The target was a Rieske 2Fe-2S domain-containing protein from Myxococcota.

Target sequence: MTPLASSLGGKCVARVSLAELQEKGMIRVEHPPFDVLVVWTDGEAHAIEDACNHAGASLAEGWLEDKGCVVCPMHGYVFELRTGKLLRPKGLCSDQRTYRAVIEGGEVAVYDDFSLVVK

Starting nanobody, numbered sequentially along the chain: QVQLVESGGGLVQAGGSLRLSCAASGFTISTAIVHWYRQAPGKEREWVAAITVRYGVTHYADSVKGRFTISRDNAKNTVYLQMNSLKPEDTAVYYCNVEMRGPRGRKLEYWGQGTQVTVSS

Computed backbone of the complex, before any changes:
Amino acid sequence: MTPLASSLGGKCVARVSLAELQEKGMIRVEHPPFDVLVVWTDGEAHAIEDACNHAGASLAEGWLEDKGCVVCPMHGYVFELRTGKLLRPKGLCSDQRTYRAVIEGGEVAVYDDFSLVVK
Amino acid sequence: QVQLVESGGGLVQAGGSLRLSCAASGFTISTAIVHWYRQAPGKEREWVAAITVRYGVTHYADSVKGRFTISRDNAKNTVYLQMNSLKPEDTAVYYCNVEMRGPRGRKLEYWGQGTQVTVSS
């Protein structure tokens, strides 16, 4: 299978230890201009934009709920980790951006497959 | 020992005021969302108000907006519910609920025992 033939390549924007991630459940990675939350739940790694789209609070300061969800600590907004979709309350802010999280050896590597490098 | 203890309930005349307290011991609520719920006899428990303790952001049910104020005192590890202009329909057992991050990022949830508020006409 041939990847999309564009100038866009998957840029690795974060790497975290798999063991540390499993121990902590969630790790915020500071990476200007945006921070990424990396999550371990239900035997899977996920990556999602850390700043909640409602009011900018860090999702890393929130908690995980059943069915692969993360809860923002400021207003209790619930996002689905697989899709970034806002589940509660519906329609009040944009879905969170998600990233591809890949287990590579003893690490989870996070890729931004849609980044553009503009010259 | 982990506890949530509500206090400040009692009997009050309609139009009066009460201040409920929810004091936590054995853990800090500084990163929690704290809720008040109430349950009148024969009714389902209903949500009343919430505060995100770290940020001080408050939310209220429509039935109490403008009359109730939720606040926090981080030094005392306590959340308050100031209830003004009380009505007989506010009569209920009021419960404090704490949601916070636990081990591996999973939610921890605590409930208090409840405190009775009775508003007489």
């Amino acid at each position: 299978m041939t990847p999309l033939a564009s100038s866009l390549g998957g840029k690795c924007v974060a790497r975290v230890s798999l063991a540390e991630l499993q121990e902590k459940g969630m790790i915020r990675v500071e990476h200007p201009p945006f921070d990424v939350l990396v999550v371990w739940t239900d035997g899977e790694a996920h990556a999602i934009e850390d700043a909640c789209n409602h009011a900018g609070a860090s999702l890393a300061e929130g908690w995980l709920e059943d069915k692969g969800c993360v809860v923002c600590p400021m207003h209790g907004y619930v996002f689905e980790l697989r899709t970034g979709k806002l589940l509660r309350p519906k329609g009040l802010c944009s879905d969170q951006r998600t990233y591809r999280a890949v287990i590579e050896g003893g690490e989870v590597a996070v890729y931004d497959d849609f980044s553009l490098v503009v010259k | 020992q982990v506890q949530l203890v509500e206090s400040g309930g009692g009997l009050v005349q309609a139009g009066g005021s009460l201040r409920l307290s929810c004091a936590a011991s054995g853990f800090t609520i500084s990163t929690a969302i704290v809720h008040w719920y109430r349950q009148a006899p024969g009714k389902e428990r209903e949500w009343v108000a919430a505060i995100t303790v770290r940020y001080g952001v408050t939310h209220y049910a429509d039935s109490v907006k403008g009359r109730f104020t939720i606040s926090r005192d981080n030094a005392k590890n306590t959340v308050y519910l100031q209830m003004n202009s009380l009505k007989p329909e506010d009569t209920a057992v009021y419960y404090c609920n704490v949601e916070m991050r636990g081990p591996r990022g999973r939610k921890l949830e605590y409930w208090g025992q409840g405190t009775q508020v009775t508003v007489s006409s």

All structures and all gains or losses in binding were computational predictions, and none was checked by experiment.

## Candidate 1

R54Y+V57A in the binder was predicted to weaken binding to the target. Both positions lay in CDR2, where Arg54 had formed a salt bridge with the target's Glu61 and Val57 had rested against the target's Met74 and His75. Tyrosine carries no positive charge and alanine has less reach, so either mutation could have been costly. The candidate could not be placed on the target with confidence, and the starting design remained the running best.

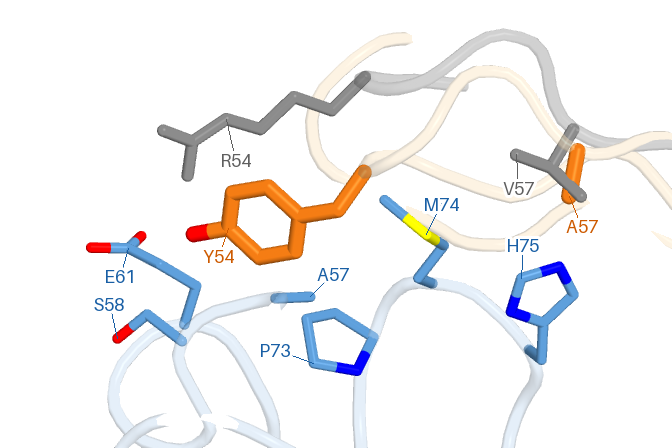
R54Y+V57A is overlaid on the earlier pose, with old side chains in gray, new ones in orange, and target residues including Glu61, Met74 and His75 in blue. Here and below, any dashes link polar atoms that lie close in one sampled model; the text counts only contacts that most of the models share.

## Candidate 2

The predicted outcome of I33R+G105A was a gain in binding. In CDR1, Ile33 had touched only the target's Trp63. Arg33 kept that contact, reached His75, and hydrogen-bonded to the target backbone at Met74 and His75. In CDR3, Ala105 preserved glycine's backbone hydrogen bond with the target's Leu64 while settling against Gly25, Met26 and Leu64.

Nearby, the binder's Thr52 and Arg101 gained hydrogen bonds to the target backbone, though Tyr55 and Arg101 gave up some close contacts. Both mutations plausibly helped, but their shares could not be separated. The pair became part of the running best.

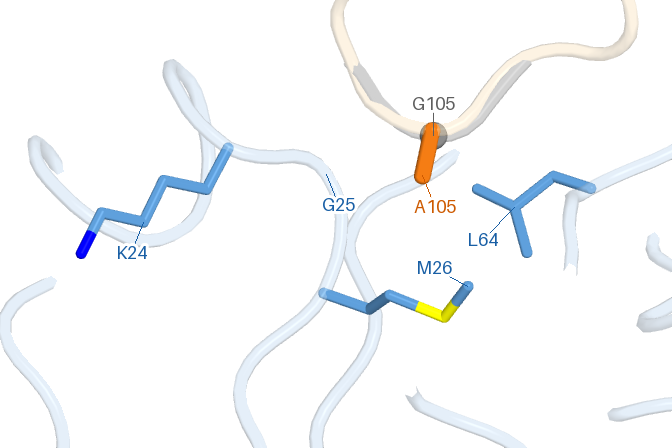
G105A is shown beside the target's Gly25, Met26 and Leu64.

## Candidate 3

Here the model had T31L+R101L, which appeared to impair binding severely. The binder's Thr31, in CDR1, had made no lasting contact, but Arg101 in CDR3 had hydrogen-bonded to the target backbone at Ala60 and Gly62. A leucine side chain cannot donate such bonds, which made position 101 the likelier culprit. No reliable complex emerged, and neither mutation was kept.

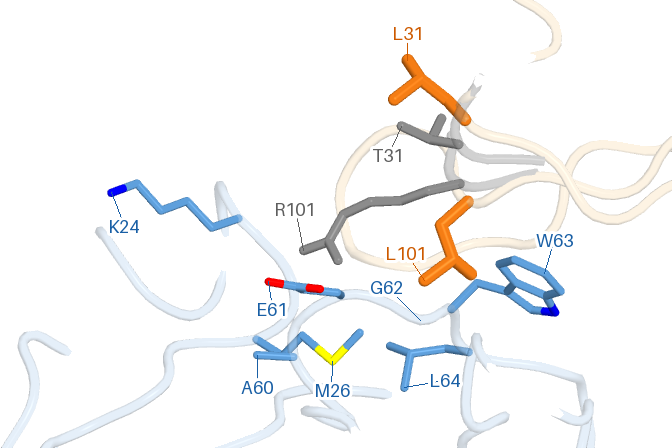
T31L+R101L is superimposed on the earlier pose, near the target's Ala60, Gly62 and Trp63.

## Candidate 4

Y55E was expected to weaken binding. In the running best, Tyr55 of CDR2 lay against the target's Met74 and hydrogen-bonded to its Glu61. The mutation replaced a broad ring with a negative charge, probably a poor neighbor for both a nonpolar methionine and another glutamate. The candidate's position on the target was uncertain, and tyrosine stayed.

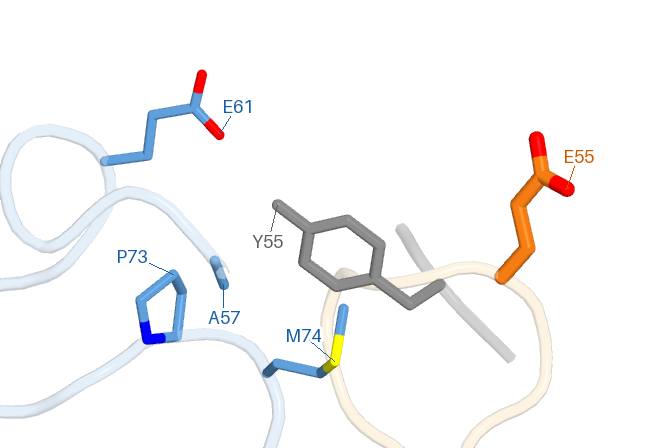
Y55E is overlaid on the earlier pose, beside the target's Glu61, Pro73 and Met74.

## Candidate 5

The R33L+A105M change hurt predicted binding badly. Leucine could not reproduce the hydrogen bonds from the binder's Arg33 to the target backbone at Met74 and His75. Methionine, meanwhile, brought a long side chain to where Ala105 had sat close against the target's Gly25, Met26 and Leu64. Without a dependable pose, lost bonds and crowding were only possible explanations. Both mutations were dropped.

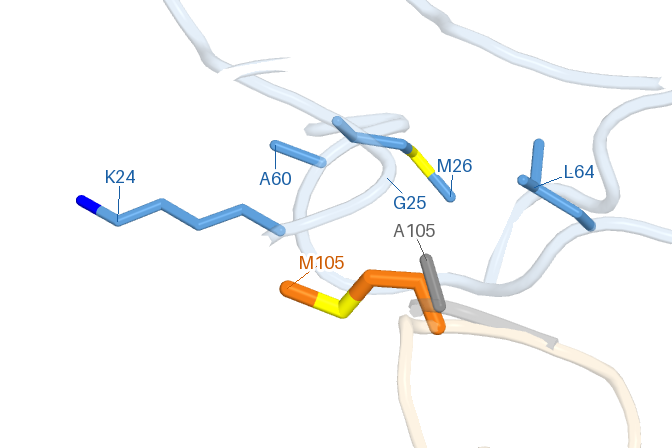
A105M is shown with the target's Gly25, Met26, Ala60 and Leu64.

## Candidate 6

R54Q+A105M left the nanobody a much weaker binder in the prediction, again with no trustworthy placement. Glutamine at binder position 54 was polar but lacked the charge for a salt bridge with the target's Glu61. Methionine at 105 had now appeared in two large losses, which suggested limited room there, although each time another mutation had come with it. The running best was unchanged.

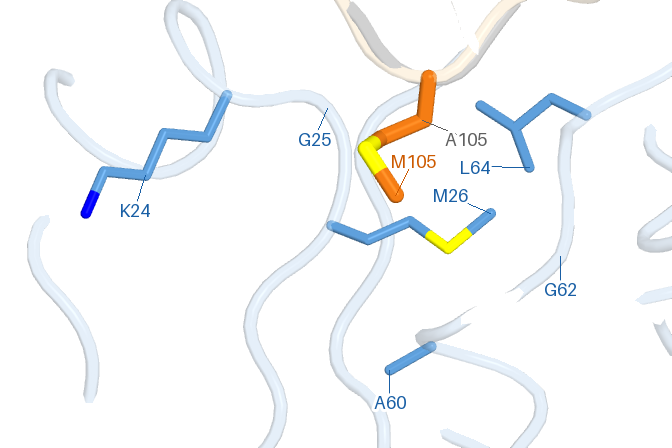
A105M appears among the target's Gly25, Met26, Gly62 and Leu64.

## Candidate 7

R101Y+R106Y in the binder was computed to weaken binding greatly. Arg101 had bonded to the target backbone at Ala60 and Gly62, while Arg106, also in CDR3, had made a hydrogen bond to the target's Thr41 and a salt bridge to Asp66. Two flexible, positive side chains became stiff, neutral rings, probably ill suited to those oxygen-rich partners. The model found no convincing complex, and the pair was discarded.

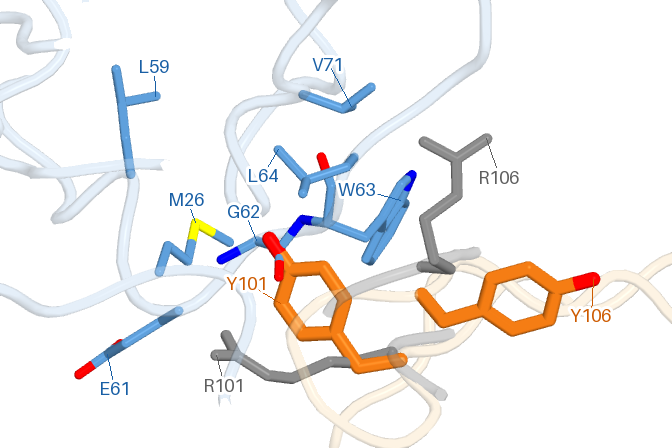
R101Y+R106Y is laid onto the earlier pose, with the target's Met26, Glu61, Gly62, Trp63 and Leu64.

## Candidate 8

The modeled outcome of R101L+R106L was a large loss of binding. The same two binder arginines became leucines, unable to form side-chain hydrogen bonds to the target's Ala60, Gly62 and Thr41 or to pair with its Asp66. Again the pose was unresolved. Since aromatic and aliphatic replacements had fared alike, the missing charge or hydrogen bonding seemed more important than shape. Both arginines stayed in the running best.

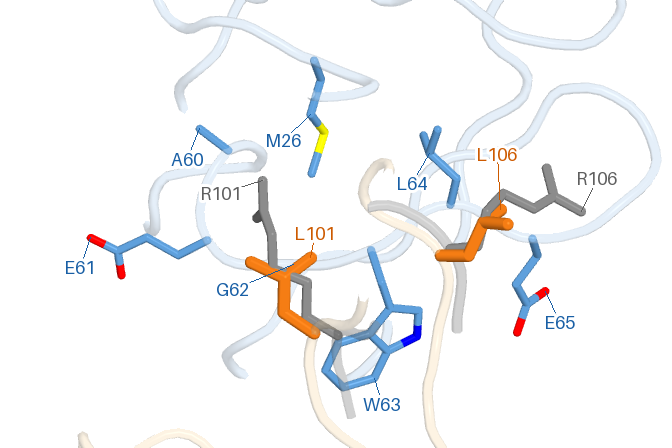
R101L+R106L is shown with the target's Ala60, Gly62, Trp63 and Glu65.

## Candidate 9

With Y55L+R106Q modeled, binding appeared essentially unaffected. The binder's Leu55 still leaned on the target's Met74, though tyrosine's hydrogen bond to Glu61 was gone. Gln106 only grazed the target's Thr41, Trp63 and Leu64, having lost arginine's hydrogen bond and salt bridge.

Unless the mutations offset each other, those polar contacts were dispensable. That suggested that nonpolar bulk mattered most at 55, and pointed toward position 101 in the two preceding losses. With no gain, the running best stood.

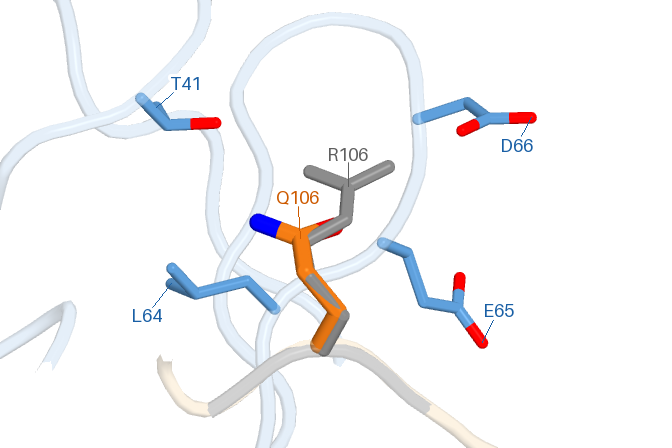
R106Q is shown near the target's Thr41, Leu64 and Asp66.

## Candidate 10

R104T+K107I was expected to weaken binding sharply. In CDR3, Arg104 had hydrogen-bonded to the target backbone at Gln22. Lys107 had lain along the target's Trp63, shared a backbone hydrogen bond with Leu64, and formed a salt bridge with Glu65. Both replacements were shorter, branched and uncharged, so the loss of reach or charge may have mattered. No credible arrangement was found, and neither was adopted.

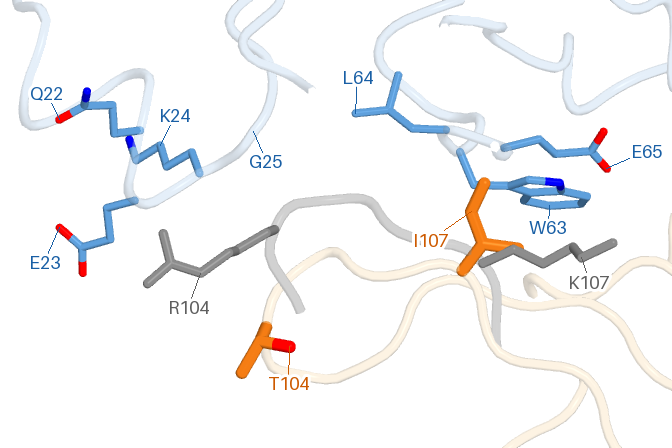
R104T+K107I is overlaid on the earlier pose, alongside the target's Gln22, Trp63, Leu64 and Glu65.

## Candidate 11

The T28S+T52A change helped predicted binding. Binder position 28, in CDR1, made no stable contact before or after. In CDR2, Ala52 kept threonine's contact with the target's Met74 but gave up its hydrogen bonds to the backbone at Pro73 and Met74.

The contacts did not explain the gain. A smaller residue might have fitted more easily against this target loop, but an indirect effect of Ser28 could not be excluded. Both mutations were carried forward in the new running best.

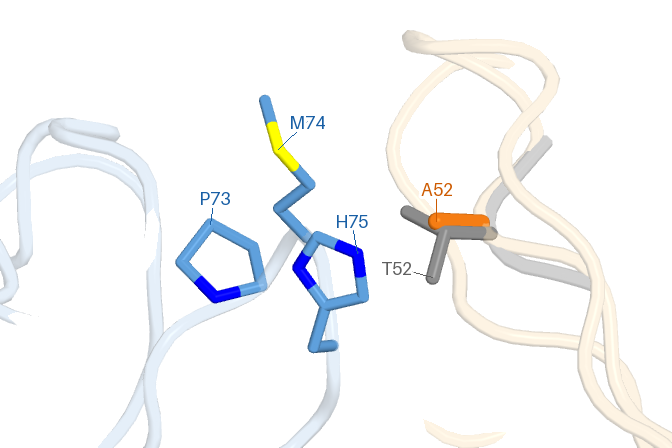
T52A is shown against the target's Pro73, Met74 and His75.

## Candidate 12

R106I+K107I made the nanobody a far weaker binder, by prediction. Its Ile106 merely brushed the target's Leu64, without arginine's bonds to Thr41 and Asp66. Its Ile107 retained the Trp63 contact and the backbone bond to Leu64, but lost the salt bridge to Glu65. The binder's Tyr55 also lost its hydrogen bond to Glu61.

Because glutamine at 106 had apparently been tolerated, suspicion fell on the missing lysine, though isoleucine at 106 could have done its own harm. The pair was set aside.

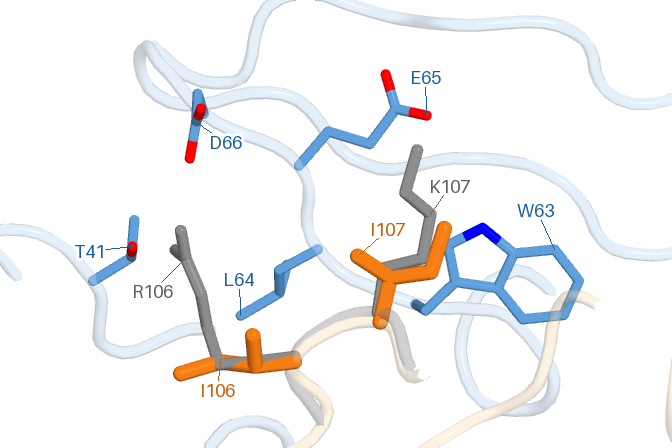
R106I+K107I is shown with the target's Thr41, Trp63, Glu65 and Asp66.

## Candidate 13

R33Y in the binder was predicted to weaken binding. Arg33 had by now been contacting the target's Trp63, Pro73, His75 and Gly76, with a hydrogen bond to the Met74 backbone. Tyrosine still met Trp63, Pro73 and His75, but lost Gly76 and the hydrogen bond. This lone mutation suggested that filling the space was not enough, and that arginine's hydrogen-bonding tip contributed. Arginine was retained.

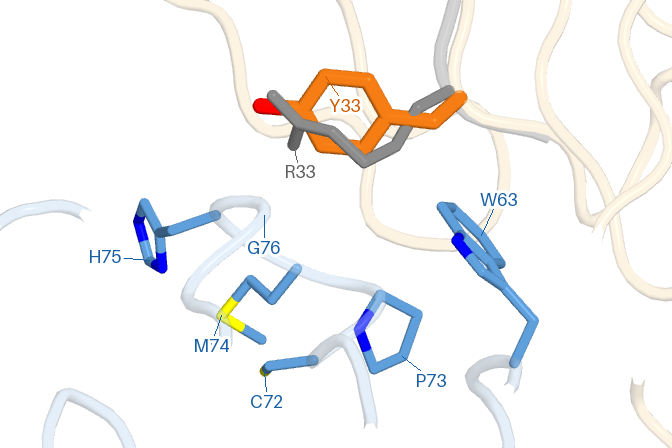
R33Y is shown among the target's Trp63, Pro73, Met74, His75 and Gly76.

## Candidate 14

The computed outcome of R101K was a gain in binding. The binder's Arg101 had been hydrogen-bonding to the target backbone at Ala60 and touching Trp63. Lysine kept the Ala60 bond and contacted Met26 in place of Trp63. It preserved the positive charge that leucine and tyrosine had lacked, and its slimmer end may have suited the space better than arginine's flat guanidinium group. Lys101 joined the running best.

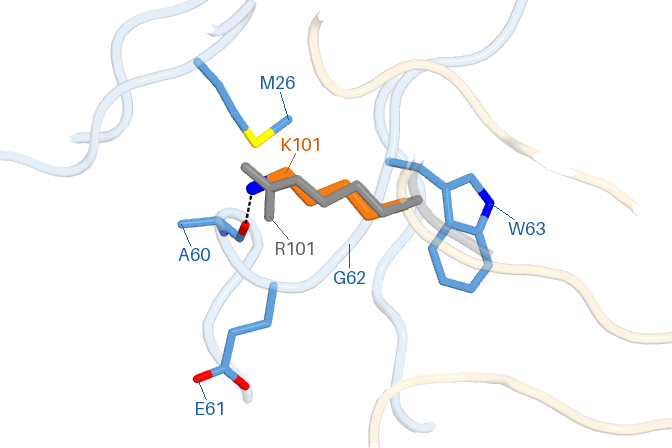
R101K is shown with the target's Met26, Ala60 and Trp63.

## Candidate 15

The next model carried A105P+K107A, which appeared to impair binding heavily. The binder's Ala105 had made backbone hydrogen bonds with the target's Lys24 and Leu64. Proline has no backbone NH to donate and restricts the loop's shape, while alanine at 107 could not span the distance to the target's Glu65. Either might have unseated CDR3, but the pose was too doubtful to tell. Neither mutation went forward.

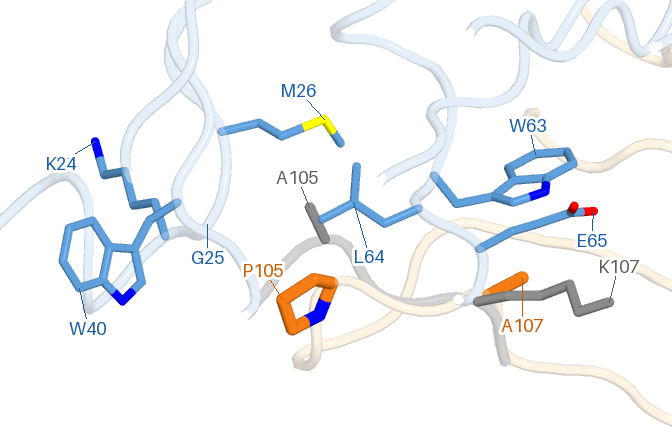
A105P+K107A is shown near the target's Lys24, Trp63, Leu64 and Glu65.

## Candidate 16

Y55T was expected to weaken binding considerably. The binder's Tyr55 had covered the target's Pro73 and Met74 and hydrogen-bonded to Glu61, whereas threonine held no persistent contact. Its neighbors loosened too: Arg33, Ala52 and Val57 lost touch with the target's Gly76, Met74 and His75, respectively. A new hydrogen bond from the binder's His59 to His75 did not compensate.

Taken with the glutamate and leucine results, this suggested that position 55 needed a sizable, mostly nonpolar side chain. Tyrosine stayed.

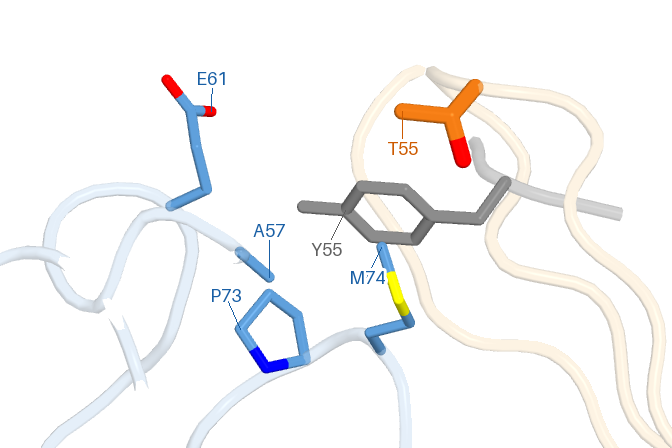
Y55T is shown with the target's Glu61, Pro73 and Met74.

## Candidate 17

The A105T change substantially hurt predicted binding. The binder's Thr105 kept the Met26 contact and the backbone bond to Leu64, but lost alanine's bond to Lys24 and its close fit against Gly25 and Leu64 on the target. The binder's Lys101 traded Met26 for Glu61, and Arg104 came against Glu23. Even a small branched side chain seemed enough to shift the loop, consistent with the methionine candidates. Alanine was kept.

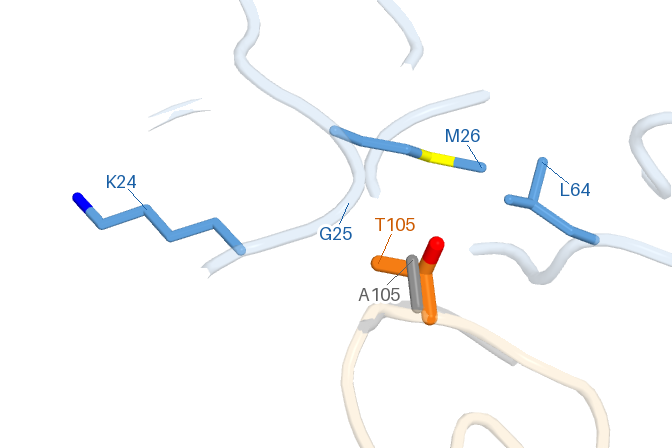
A105T is shown beside the target's Lys24, Gly25, Met26 and Leu64.

## Candidate 18

A52L left the nanobody a much weaker predicted binder. Leu52 actually touched more of the target, adding Pro73 to alanine's contact with Met74. However, the binder's Arg33 lost its contacts with Pro73 and His75, along with its hydrogen bond to the Met74 backbone. The larger side chain had probably displaced a more valuable neighbor, so alanine remained in the running best.

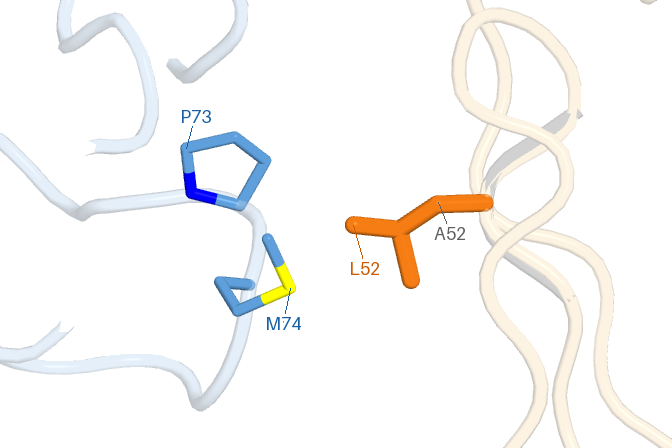
A52L is shown with the target's Pro73 and Met74, the old binder superimposed on the new pose.

## Candidate 19

R104P+K107R in the binder was computed to weaken binding. Arg104 had been only skimming the target from Gln22 to Gly25 and at Leu64, and Pro104 rested against Lys24. Arg107 kept the Trp63 contact and the backbone bond to Leu64, and touched Glu65, but no longer formed a salt bridge with it. Positive charge alone had not preserved that pairing, though proline's stiffness could also have caused the loss. The pair was not kept.

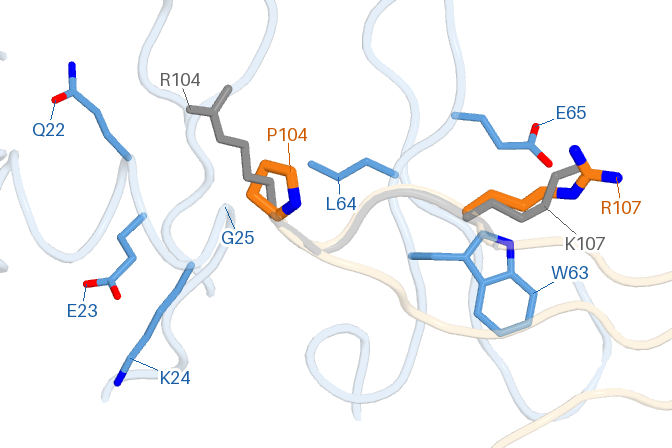
R104P+K107R is shown with the target's Lys24, Trp63, Leu64 and Glu65.

## What the predictions favored

The best design overall was candidate 14, carrying T28S+I33R+T52A+R101K+G105A. It was predicted to bind far better than the starting nanobody, with moderate confidence in the modeled interface.

Final sequence: QVQLVESGGGLVQAGGSLRLSCAASGFSISTARVHWYRQAPGKEREWVAAIAVRYGVTHYADSVKGRFTISRDNAKNTVYLQMNSLKPEDTAVYYCNVEMKGPRARKLEYWGQGTQVTVSS

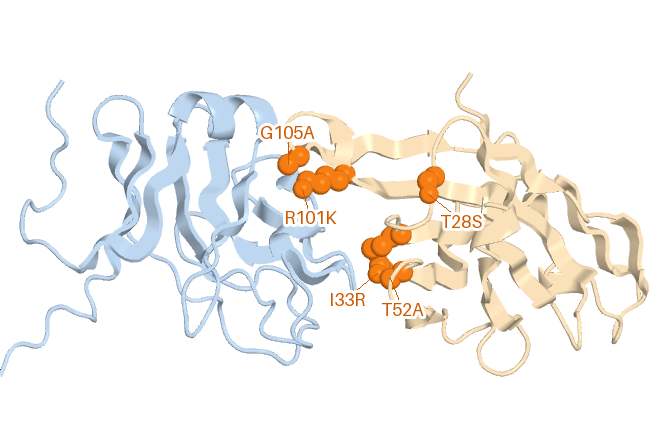
The final complex has the target in pale blue, the binder in pale orange, and side chains that differ from the start as orange spheres.

Along the target loop from Pro73 to Gly76, the predictions favored arginine at binder position 33, bridging from Trp63 to the Met74 backbone. They favored a small alanine at 52 and a large, mostly nonpolar residue at 55. The binder's Val57 and His59 completed the contact with His75, and Arg54 paired with Glu61, although none of these three was tested alone.

In CDR3, they favored lysine at 101 to reach the target's Ala60 backbone and Met26, and alanine at 105 to allow close backbone bonding with Lys24 and Leu64. At 107 they favored lysine, lying along Trp63 and pairing with Glu65, though it was only ever changed alongside another residue. Position 106 appeared to accept glutamine.

The changes to avoid were added bulk at 52 or 105, a short or acidic residue at 55, and uncharged replacements at 33, 101 or 107. Overall, the predictions favored long, positive side chains reaching the target's backbone oxygens and acidic groups, nonpolar cover over Met74, and small residues where the two proteins came closest.